Client: What is the target?

Consultant: It is bacterial dihydropteroate synthase, an enzyme of folate synthesis.

Client: These are the starting sequences.

Target: MDSGAEIINDISGLRFDPELASVAAKTHTPIILMHIRGTPETMQRDVHYDSLFSEIIAYLKESIRRAESAGVDPEQIVVDPGIGFGKTLEDNLNIIKHLPEFRILGKPILLGTSRKTFIGKILDAGPDQRLEGTISSIAIGVLNGAHIIRSHDVLQAKRAIAVADAIRMAEG

Nanobody, numbered sequentially: DVQLQASGGGSVQAGGSLRLSCVASQNIDSFWAMGWYRQVPGSQRERVALIHLGRIRYAGSVEGRFTISRDNAKNSIYLQMNNLKPEDSAVYYCRALRLGSYWGQGTQVTVSS

Backbone model:
Amino acid sequence: MDSGAEIINDISGLRFDPELASVAAKTHTPIILMHIRGTPETMQRDVHYDSLFSEIIAYLKESIRRAESAGVDPEQIVVDPGIGFGKTLEDNLNIIKHLPEFRILGKPILLGTSRKTFIGKILDAGPDQRLEGTISSIAIGVLNGAHIIRSHDVLQAKRAIAVADAIRMAEG
Amino acid sequence: DVQLQASGGGSVQAGGSLRLSCVASQNIDSFWAMGWYRQVPGSQRERVALIHLGRIRYAGSVEGRFTISRDNAKNSIYLQMNNLKPEDSAVYYCRALRLGSYWGQGTQVTVSS
């Protein structure tokens, strides 16, 4: 088991607490920069994007710029498009389907879909009944280039990742 | 859990060549960055060459002289060092990155004038 090394997870992409970048730089701590529309309190009010991917990419590019300007090692920056953070059902589906669009950011991509509302809407299921949807979305995300998976169901996610990686790496 | 074994160091005259190898205990496709760093006594480790998400970058001081490569079948990366200079003398370390960072044991390179 990893020793639980410090990782800074910033859901605001360095907008709520800009000092986190300086802390990460000084401590050589990996940082995850997430896209959110608005704040956690406002993010699902009047959700609208003129161009979903362009807006997320621009947001994350600025977050990356802030981190690197503060001295964060560029190789220790991870980006997260923020499934369920100010997105419609269709937005979340398109993010997963077109995950490779975020490769232009030049950073490892984190995908966190576990038990989220979009799965529940598709399956008409509560959080405890979303396992199959969760592992399906994980497998698709890994095939589409996710480097890190965040999941509640650790064993099931690890097994889904292992199979998805084998498929992704198949030679043919 | 991840083990990296660096080898191929040695002594060489200026202008000579060496090839460093780093073998990983796991499939190297699982890392989003792998590379070579070097350190002289009393200094911080400096990045020499890096493969990051499929893109290769070199320190300015070695560009044109050093070449990093990978062989997925052998779970290995290499550093071909040509036209070596006394300033290249250092302990060379390989590194692999996922969320965590993994370092190999160093291999000494000594370039005599």
């Amino acid at each position: 088991m990893d020793s639980g090394a410090e990782i800074i997870n910033d859901i605001s992409g360095l907008r709520f607490d800009p000092e986190l970048a300086s802390v990460a730089a000084k401590t050589h701590t990996p940082i995850i920069l997430m896209h959110i529309r608005g704040t956690p309190e406002t993010m699902q009010r009047d959700v609208h994007y003129d161009s979903l991917f362009s807006e997320i990419i621009a947001y994350l590019k600025e977050s990356i710029r802030r981190a690197e300007s503060a001295g964060v090692d560029p190789e220790q920056i991870v980006v997260d498009p923020g499934i369920g953070f100010g997105k419609t059902l269709e937005d979340n589906l398109n993010i997963i389907k077109h995950l490779p669009e975020f490769r232009i950011l030049g950073k490892p991509i984190l995908l966190g879909t576990s038990r989220k509302t979009f799965i529940g809407k598709i399956l008409d299921a509560g959080p405890d009944q979303r396992l199959e949807g969760t592992i399906s979305s994980i497998a698709i995300g890994v095939l589409n280039g996710a480097h890190i998976i965040r999941s509640h169901d650790v064993l099931q996610a690890k097994r889904a990742i292992a199979v998805a990686d084998a498929i992704r790496m198949a030679e043919g | 859990d991840v083990q990296l074994q660096a080898s191929g160091g040695g002594s060489v005259q200026a202008g000579g060549s060496l090839r460093l190898s780093c073998v990983a205990s796991q499939n190297i496709d699982s890392f989003w960055a792998m590379g070579w760093y070097r350190q002289v006594p009393g200094s911080q480790r400096e990045r020499v060459a890096l493969i990051h998400l499929g893109r290769i970058r070199y320190a300015g001081s070695v560009e044109g002289r050093f070449t990093i490569s990978r062989d997925n079948a052998k779970n290995s990366i290499y550093l071909q060092m040509n036209n070596l200079k006394p300033e290249d003398s250092a302990v060379y370390y390989c590194r692999a990155l996922r969320l965590g960072s993994y370092w190999g044991q160093g291999t000494q390179v000594t370039v005599s004038s």

Where is the site?

Consultant: It spans target loops around E6, H28 and P108, the helical stretch P74 to Q76, and strand residues V78 and I148. All structures and outcomes here are computed, with no experiment behind them. The starting nanobody cannot be placed reliably on the target. Each mutant is compared with the working design, the best so far, and replaces it only by improving on it.

Client: What does L99F in the nanobody's CDR3 do?

Consultant: The modelled interaction gets weaker. Neither version docks convincingly, so contacts cannot say why the aromatic ring fares worse.

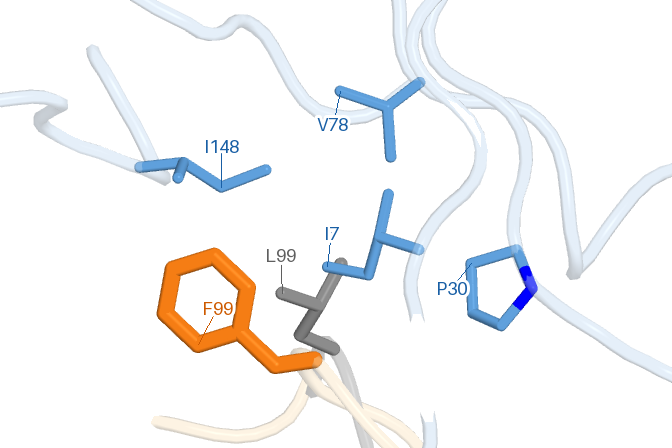
L99F near target I7, P30, V78 and I148, with old side chains gray, new ones orange and target residues blue. These views use one predicted model apiece and draw its polar contacts as dashes; the text follows the consensus of the predictions, so the two can differ.

Client: And W32F in CDR1?

Consultant: The prediction is about the same. The ring shrinks and loses its hydrogen-bond donor, and the pose stays uncertain.

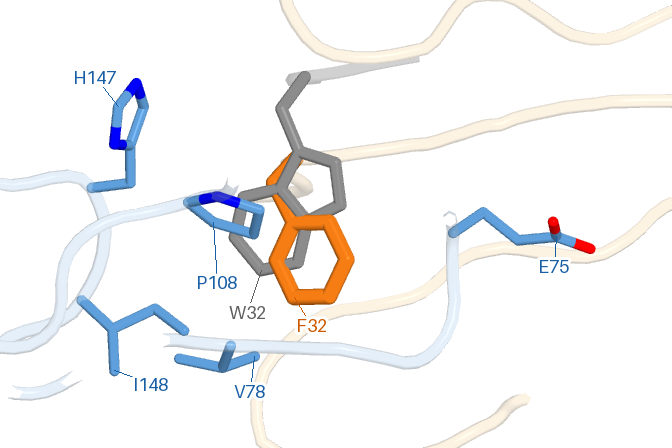
W32F with target E75, V78, P108 and I148.

Client: What about H52Q and L53F in CDR2, with L97K and L99I in CDR3?

Consultant: That mutant underperforms in silico. It adds a charge and reshapes both loops' side chains, but has no dependable pose to reveal a cause.

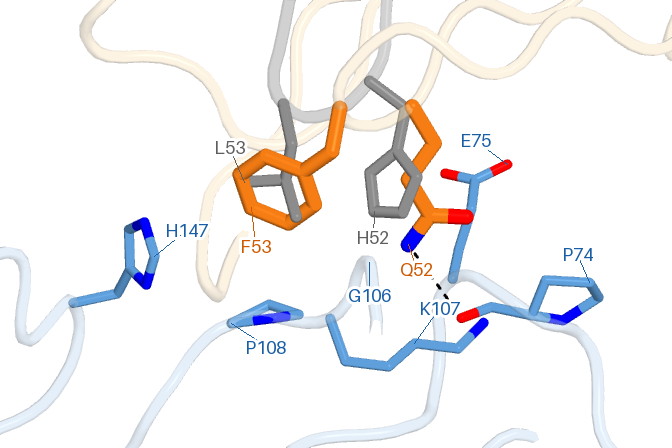
L53F and H52Q near target E75, G106, K107 and P108.

Client: L97I alone?

Consultant: The computed result hardly moves. Shifting the hydrophobic side chain's branch point leaves the docking unresolved.

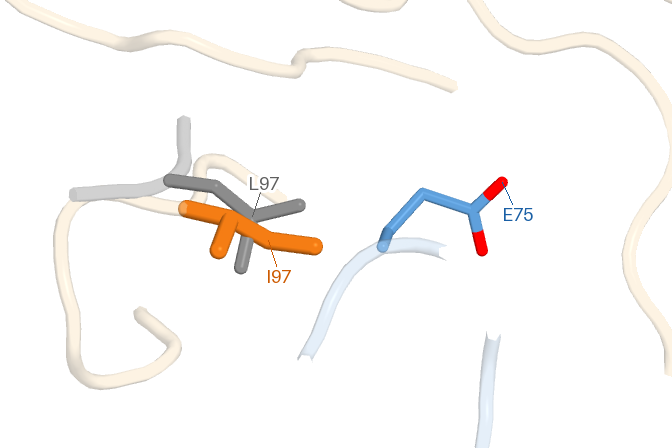
L97I beside target E75.

Client: How about N27F and W32M in CDR1, plus L50R and H52K in CDR2?

Consultant: They give a predicted loss. CDR2 gains positive charge, but placement remains doubtful and no single mutation can be blamed.

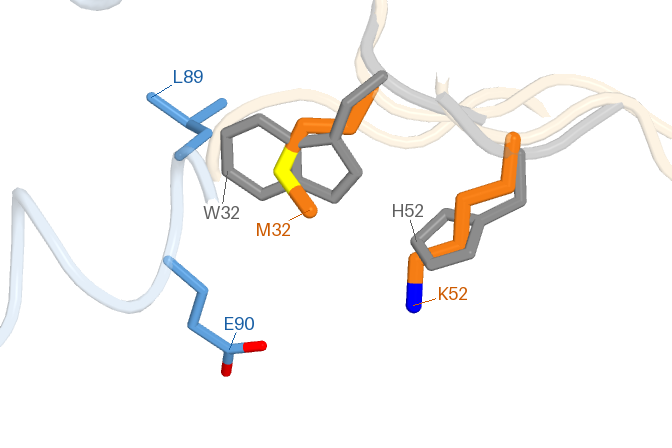
W32M and H52K near target L89 and E90, with the old binder overlaid on the new pose.

Client: And L50I, H52Y, L97I and L99E?

Consultant: This set is computed to be unfavorable. CDR2 gains a larger ring and CDR3 a negative charge, with no trustworthy contacts to interpret.

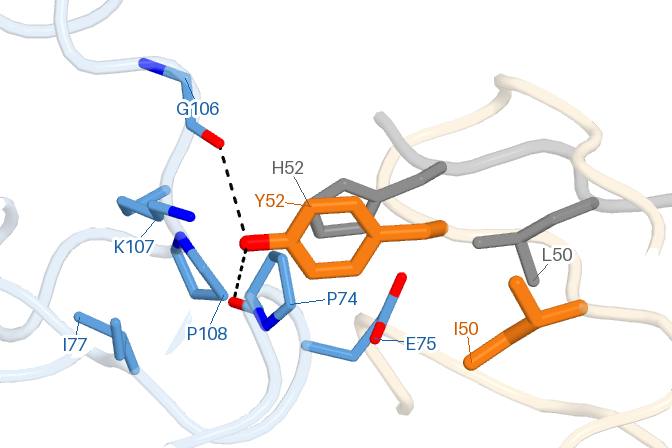
H52Y and L50I near target P74, E75, G106 and K107.

Client: What happens with L53Q?

Consultant: It is predicted to bind worse. Hydrophobic character may matter at this CDR2 position, though the pose is too uncertain to tell.

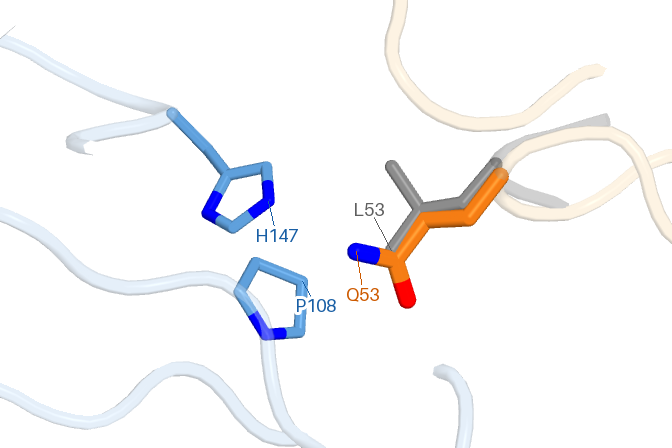
L53Q near target P108 and H147, with the old binder overlaid on the new pose.

Client: And W32P?

Consultant: There is essentially no predicted change. With both poses unsettled, that says little about the tryptophan's value.

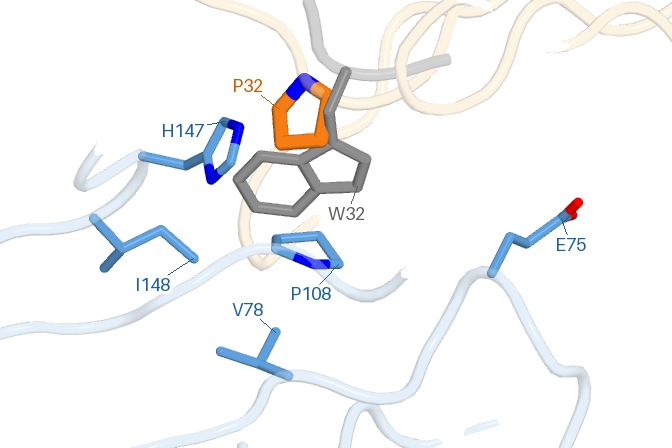
W32P with target E75, V78, P108 and I148.

Client: What does G100P in CDR3 do?

Consultant: It brings a large predicted gain and becomes the working design. A credible pose emerges, with the proline against target E6. Glycine is flexible and proline restricts the backbone, so the mutation plausibly holds CDR3 in a shape that fits.

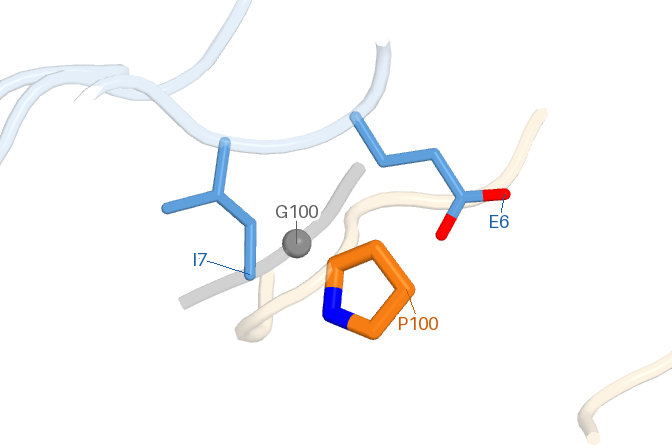
G100P near target E6 and I7, with the old binder overlaid on the new pose.

Client: How does H52L fare on that design?

Consultant: The modelled interaction gets weaker. The histidine rests against target E75, whereas leucine only grazes E75 and G106. Binder R95 gains a salt bridge to E75, which apparently does not make up for the looser fit.

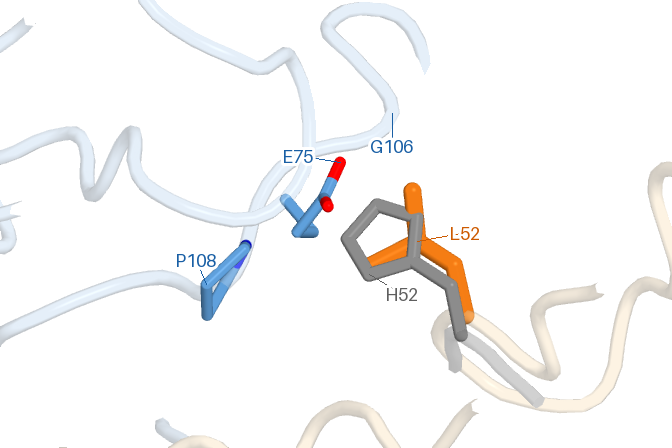
H52L with target E75, G106 and P108.

Client: And L50R by itself?

Consultant: It is predicted to bind far worse. Leucine lies against target E75, and arginine forms a salt bridge with it. Binder R47 already contacts that glutamate, so another long, positive side chain may crowd the spot. A salt bridge need not repay the cost of burying charge.

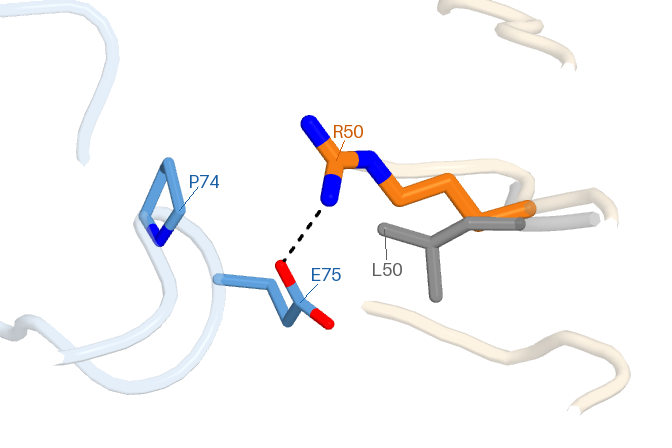
L50R beside target P74 and E75.

Client: What about Y102F in CDR3?

Consultant: It comes out level in silico and is not kept. Neither ring touches the target consistently, so the hydroxyl seems dispensable. Binder W103 picks up contact with target H28, without evident benefit.

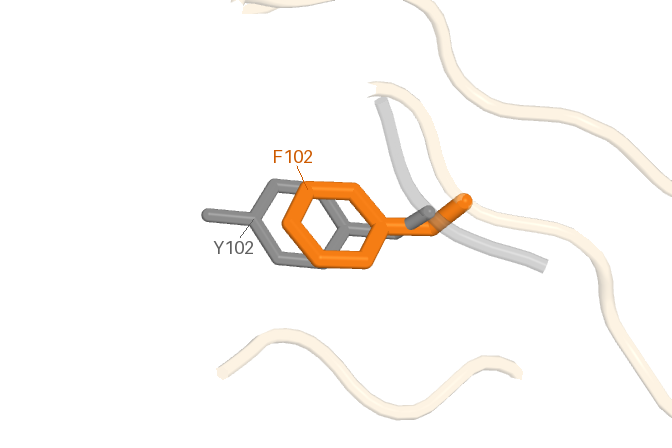
Y102F, with no target residue close enough to draw.

Client: And W32F, R57F, L97A and P100G together?

Consultant: The predicted loss is large, and the pose becomes unreliable again. Before the change, binder W32 hydrogen-bonds to the target's E75 backbone and nestles against V78, P108 and I148. Binder L97 meets E75 and P100 meets E6, while R57 has no lasting partner. Undoing the proline could be enough to explain this, but the mutations are not separated here.

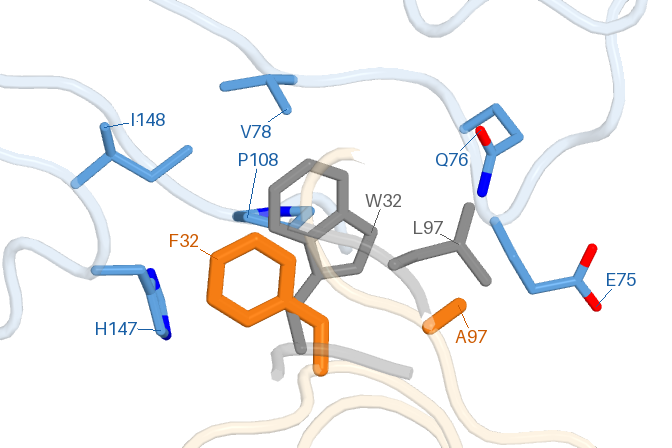
W32F and L97A near target E75, Q76, V78 and P108.

Client: What does R57K in CDR2 do?

Consultant: The prediction stays much the same, so it is set aside. Both side chains are positive and neither steadily engages the target. Elsewhere, binder W103 gains contact with target H28, and binder R47 loses its packing against E75.

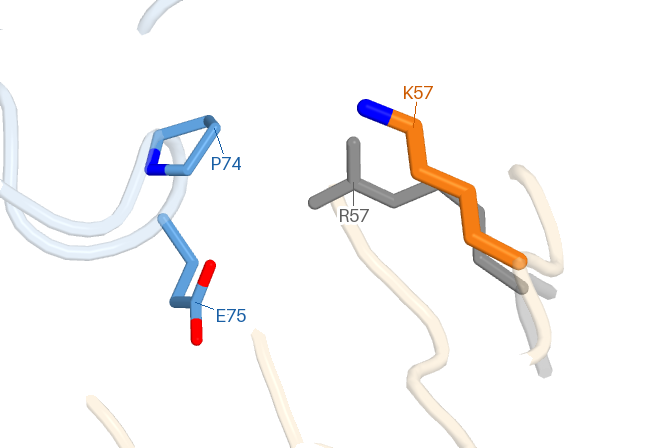
R57K near target P74 and E75.

Client: And L50G, R57K, L97Y and R98G?

Consultant: That mutant outperforms in silico and becomes the working design. Binder Y97 reaches target P30, E75 and Q76, where leucine met only E75. G50 gives up most of leucine's contact with E75, and position 98 just brushes P30 before and after. K57 now leans on target P74, though near the like charge of K107.

Elsewhere, binder A33 meets E75, while framework Y37 settles against H28 and moves its hydrogen bond from E75 to D73. Binder L99 loses target P30 and I32. The glycines may make room for the broader ring, but credit belongs to the set.

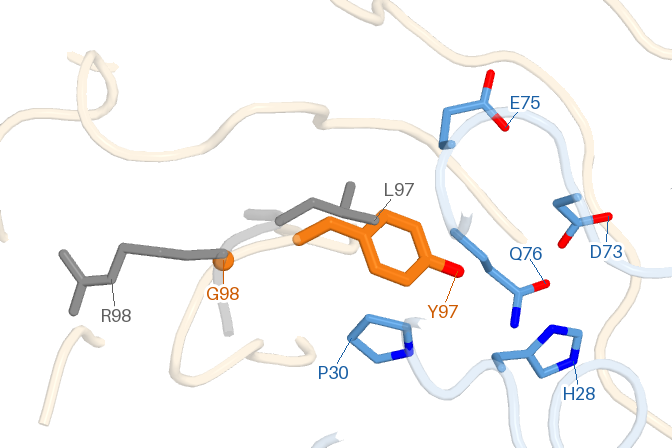
L97Y and R98G with target H28, P30, E75 and Q76.

Client: What follows from G98A?

Consultant: It is computed to be unfavorable. Alanine, like glycine, only skims target P30, but other contacts shift. Binder H52 gains P108 and loses its hydrogen bond to the G106 backbone. Binder L99 gains P30 and I148, while R47 loses P74 and L53 loses H147. The loop may need a backbone shape that glycine adopts more easily.

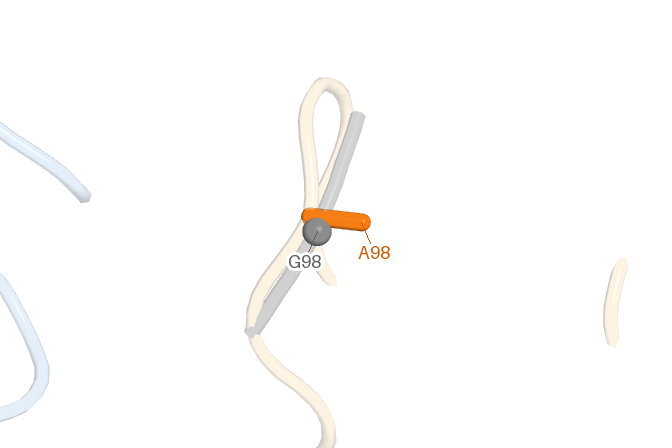
G98A, with no target residue close enough to draw.

Client: And H52L on the present working design?

Consultant: The modelled interaction gets stronger, and the mutation is kept. Histidine touches target E75 and K107 and hydrogen-bonds to the G106 backbone, whereas leucine sits against P74 and E75. Earlier, leucine made only glancing contact and underperformed. The intervening mutations, perhaps including nearby L50G, seem to let it seat properly.

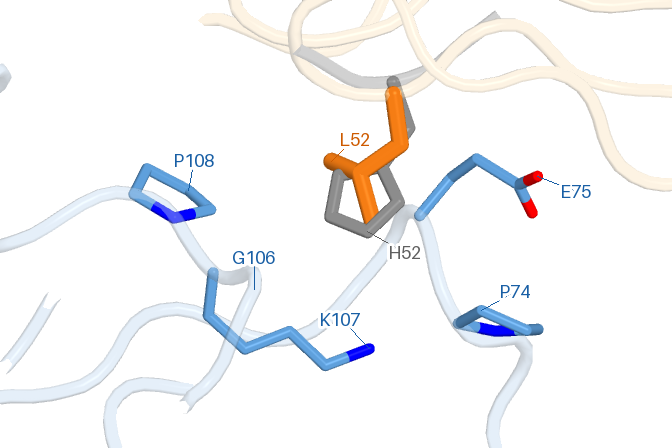
H52L with target P74, E75, G106 and K107.

Client: Which design is best overall?

Consultant: This last one, carrying L50G, H52L, R57K, L97Y, R98G and G100P. It is predicted to bind far better than the start, with a confidently modelled interface.

Final sequence: DVQLQASGGGSVQAGGSLRLSCVASQNIDSFWAMGWYRQVPGSQRERVAGILLGRIKYAGSVEGRFTISRDNAKNSIYLQMNNLKPEDSAVYYCRAYGLPSYWGQGTQVTVSS

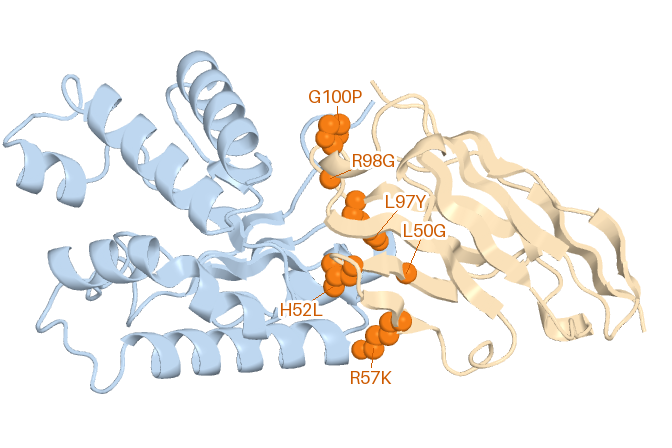
The final complex, with the target pale blue, the binder pale orange and side chains that differ from the start as orange spheres.

Client: So what does this target want from a binder?

Consultant: The predictions favor close packing around target P74 and E75, from binder L52, A33 and R47, which also forms a salt bridge to E75. Aromatic side chains cover the neighboring surface: binder W32 spans P30, V78, P108 and I148 while hydrogen-bonding to the E75 backbone, and Y97 covers P30, E75 and Q76. Hydrophobic L53 lies against target K107, P108 and H147, and L99 against I7.

The framework contributes too. Binder Y37 hydrogen-bonds to target D73 and joins W103, R45 and CDR3's R95 around H28. These roles come from the modelled contacts, and most are not tested individually.

In CDR3, the predictions favor proline at 100 and glycine over alanine at 98. They disfavor arginine at 50 despite its salt bridge, and support leucine at 52 only alongside the mutations at 50, 57, 97 and 98.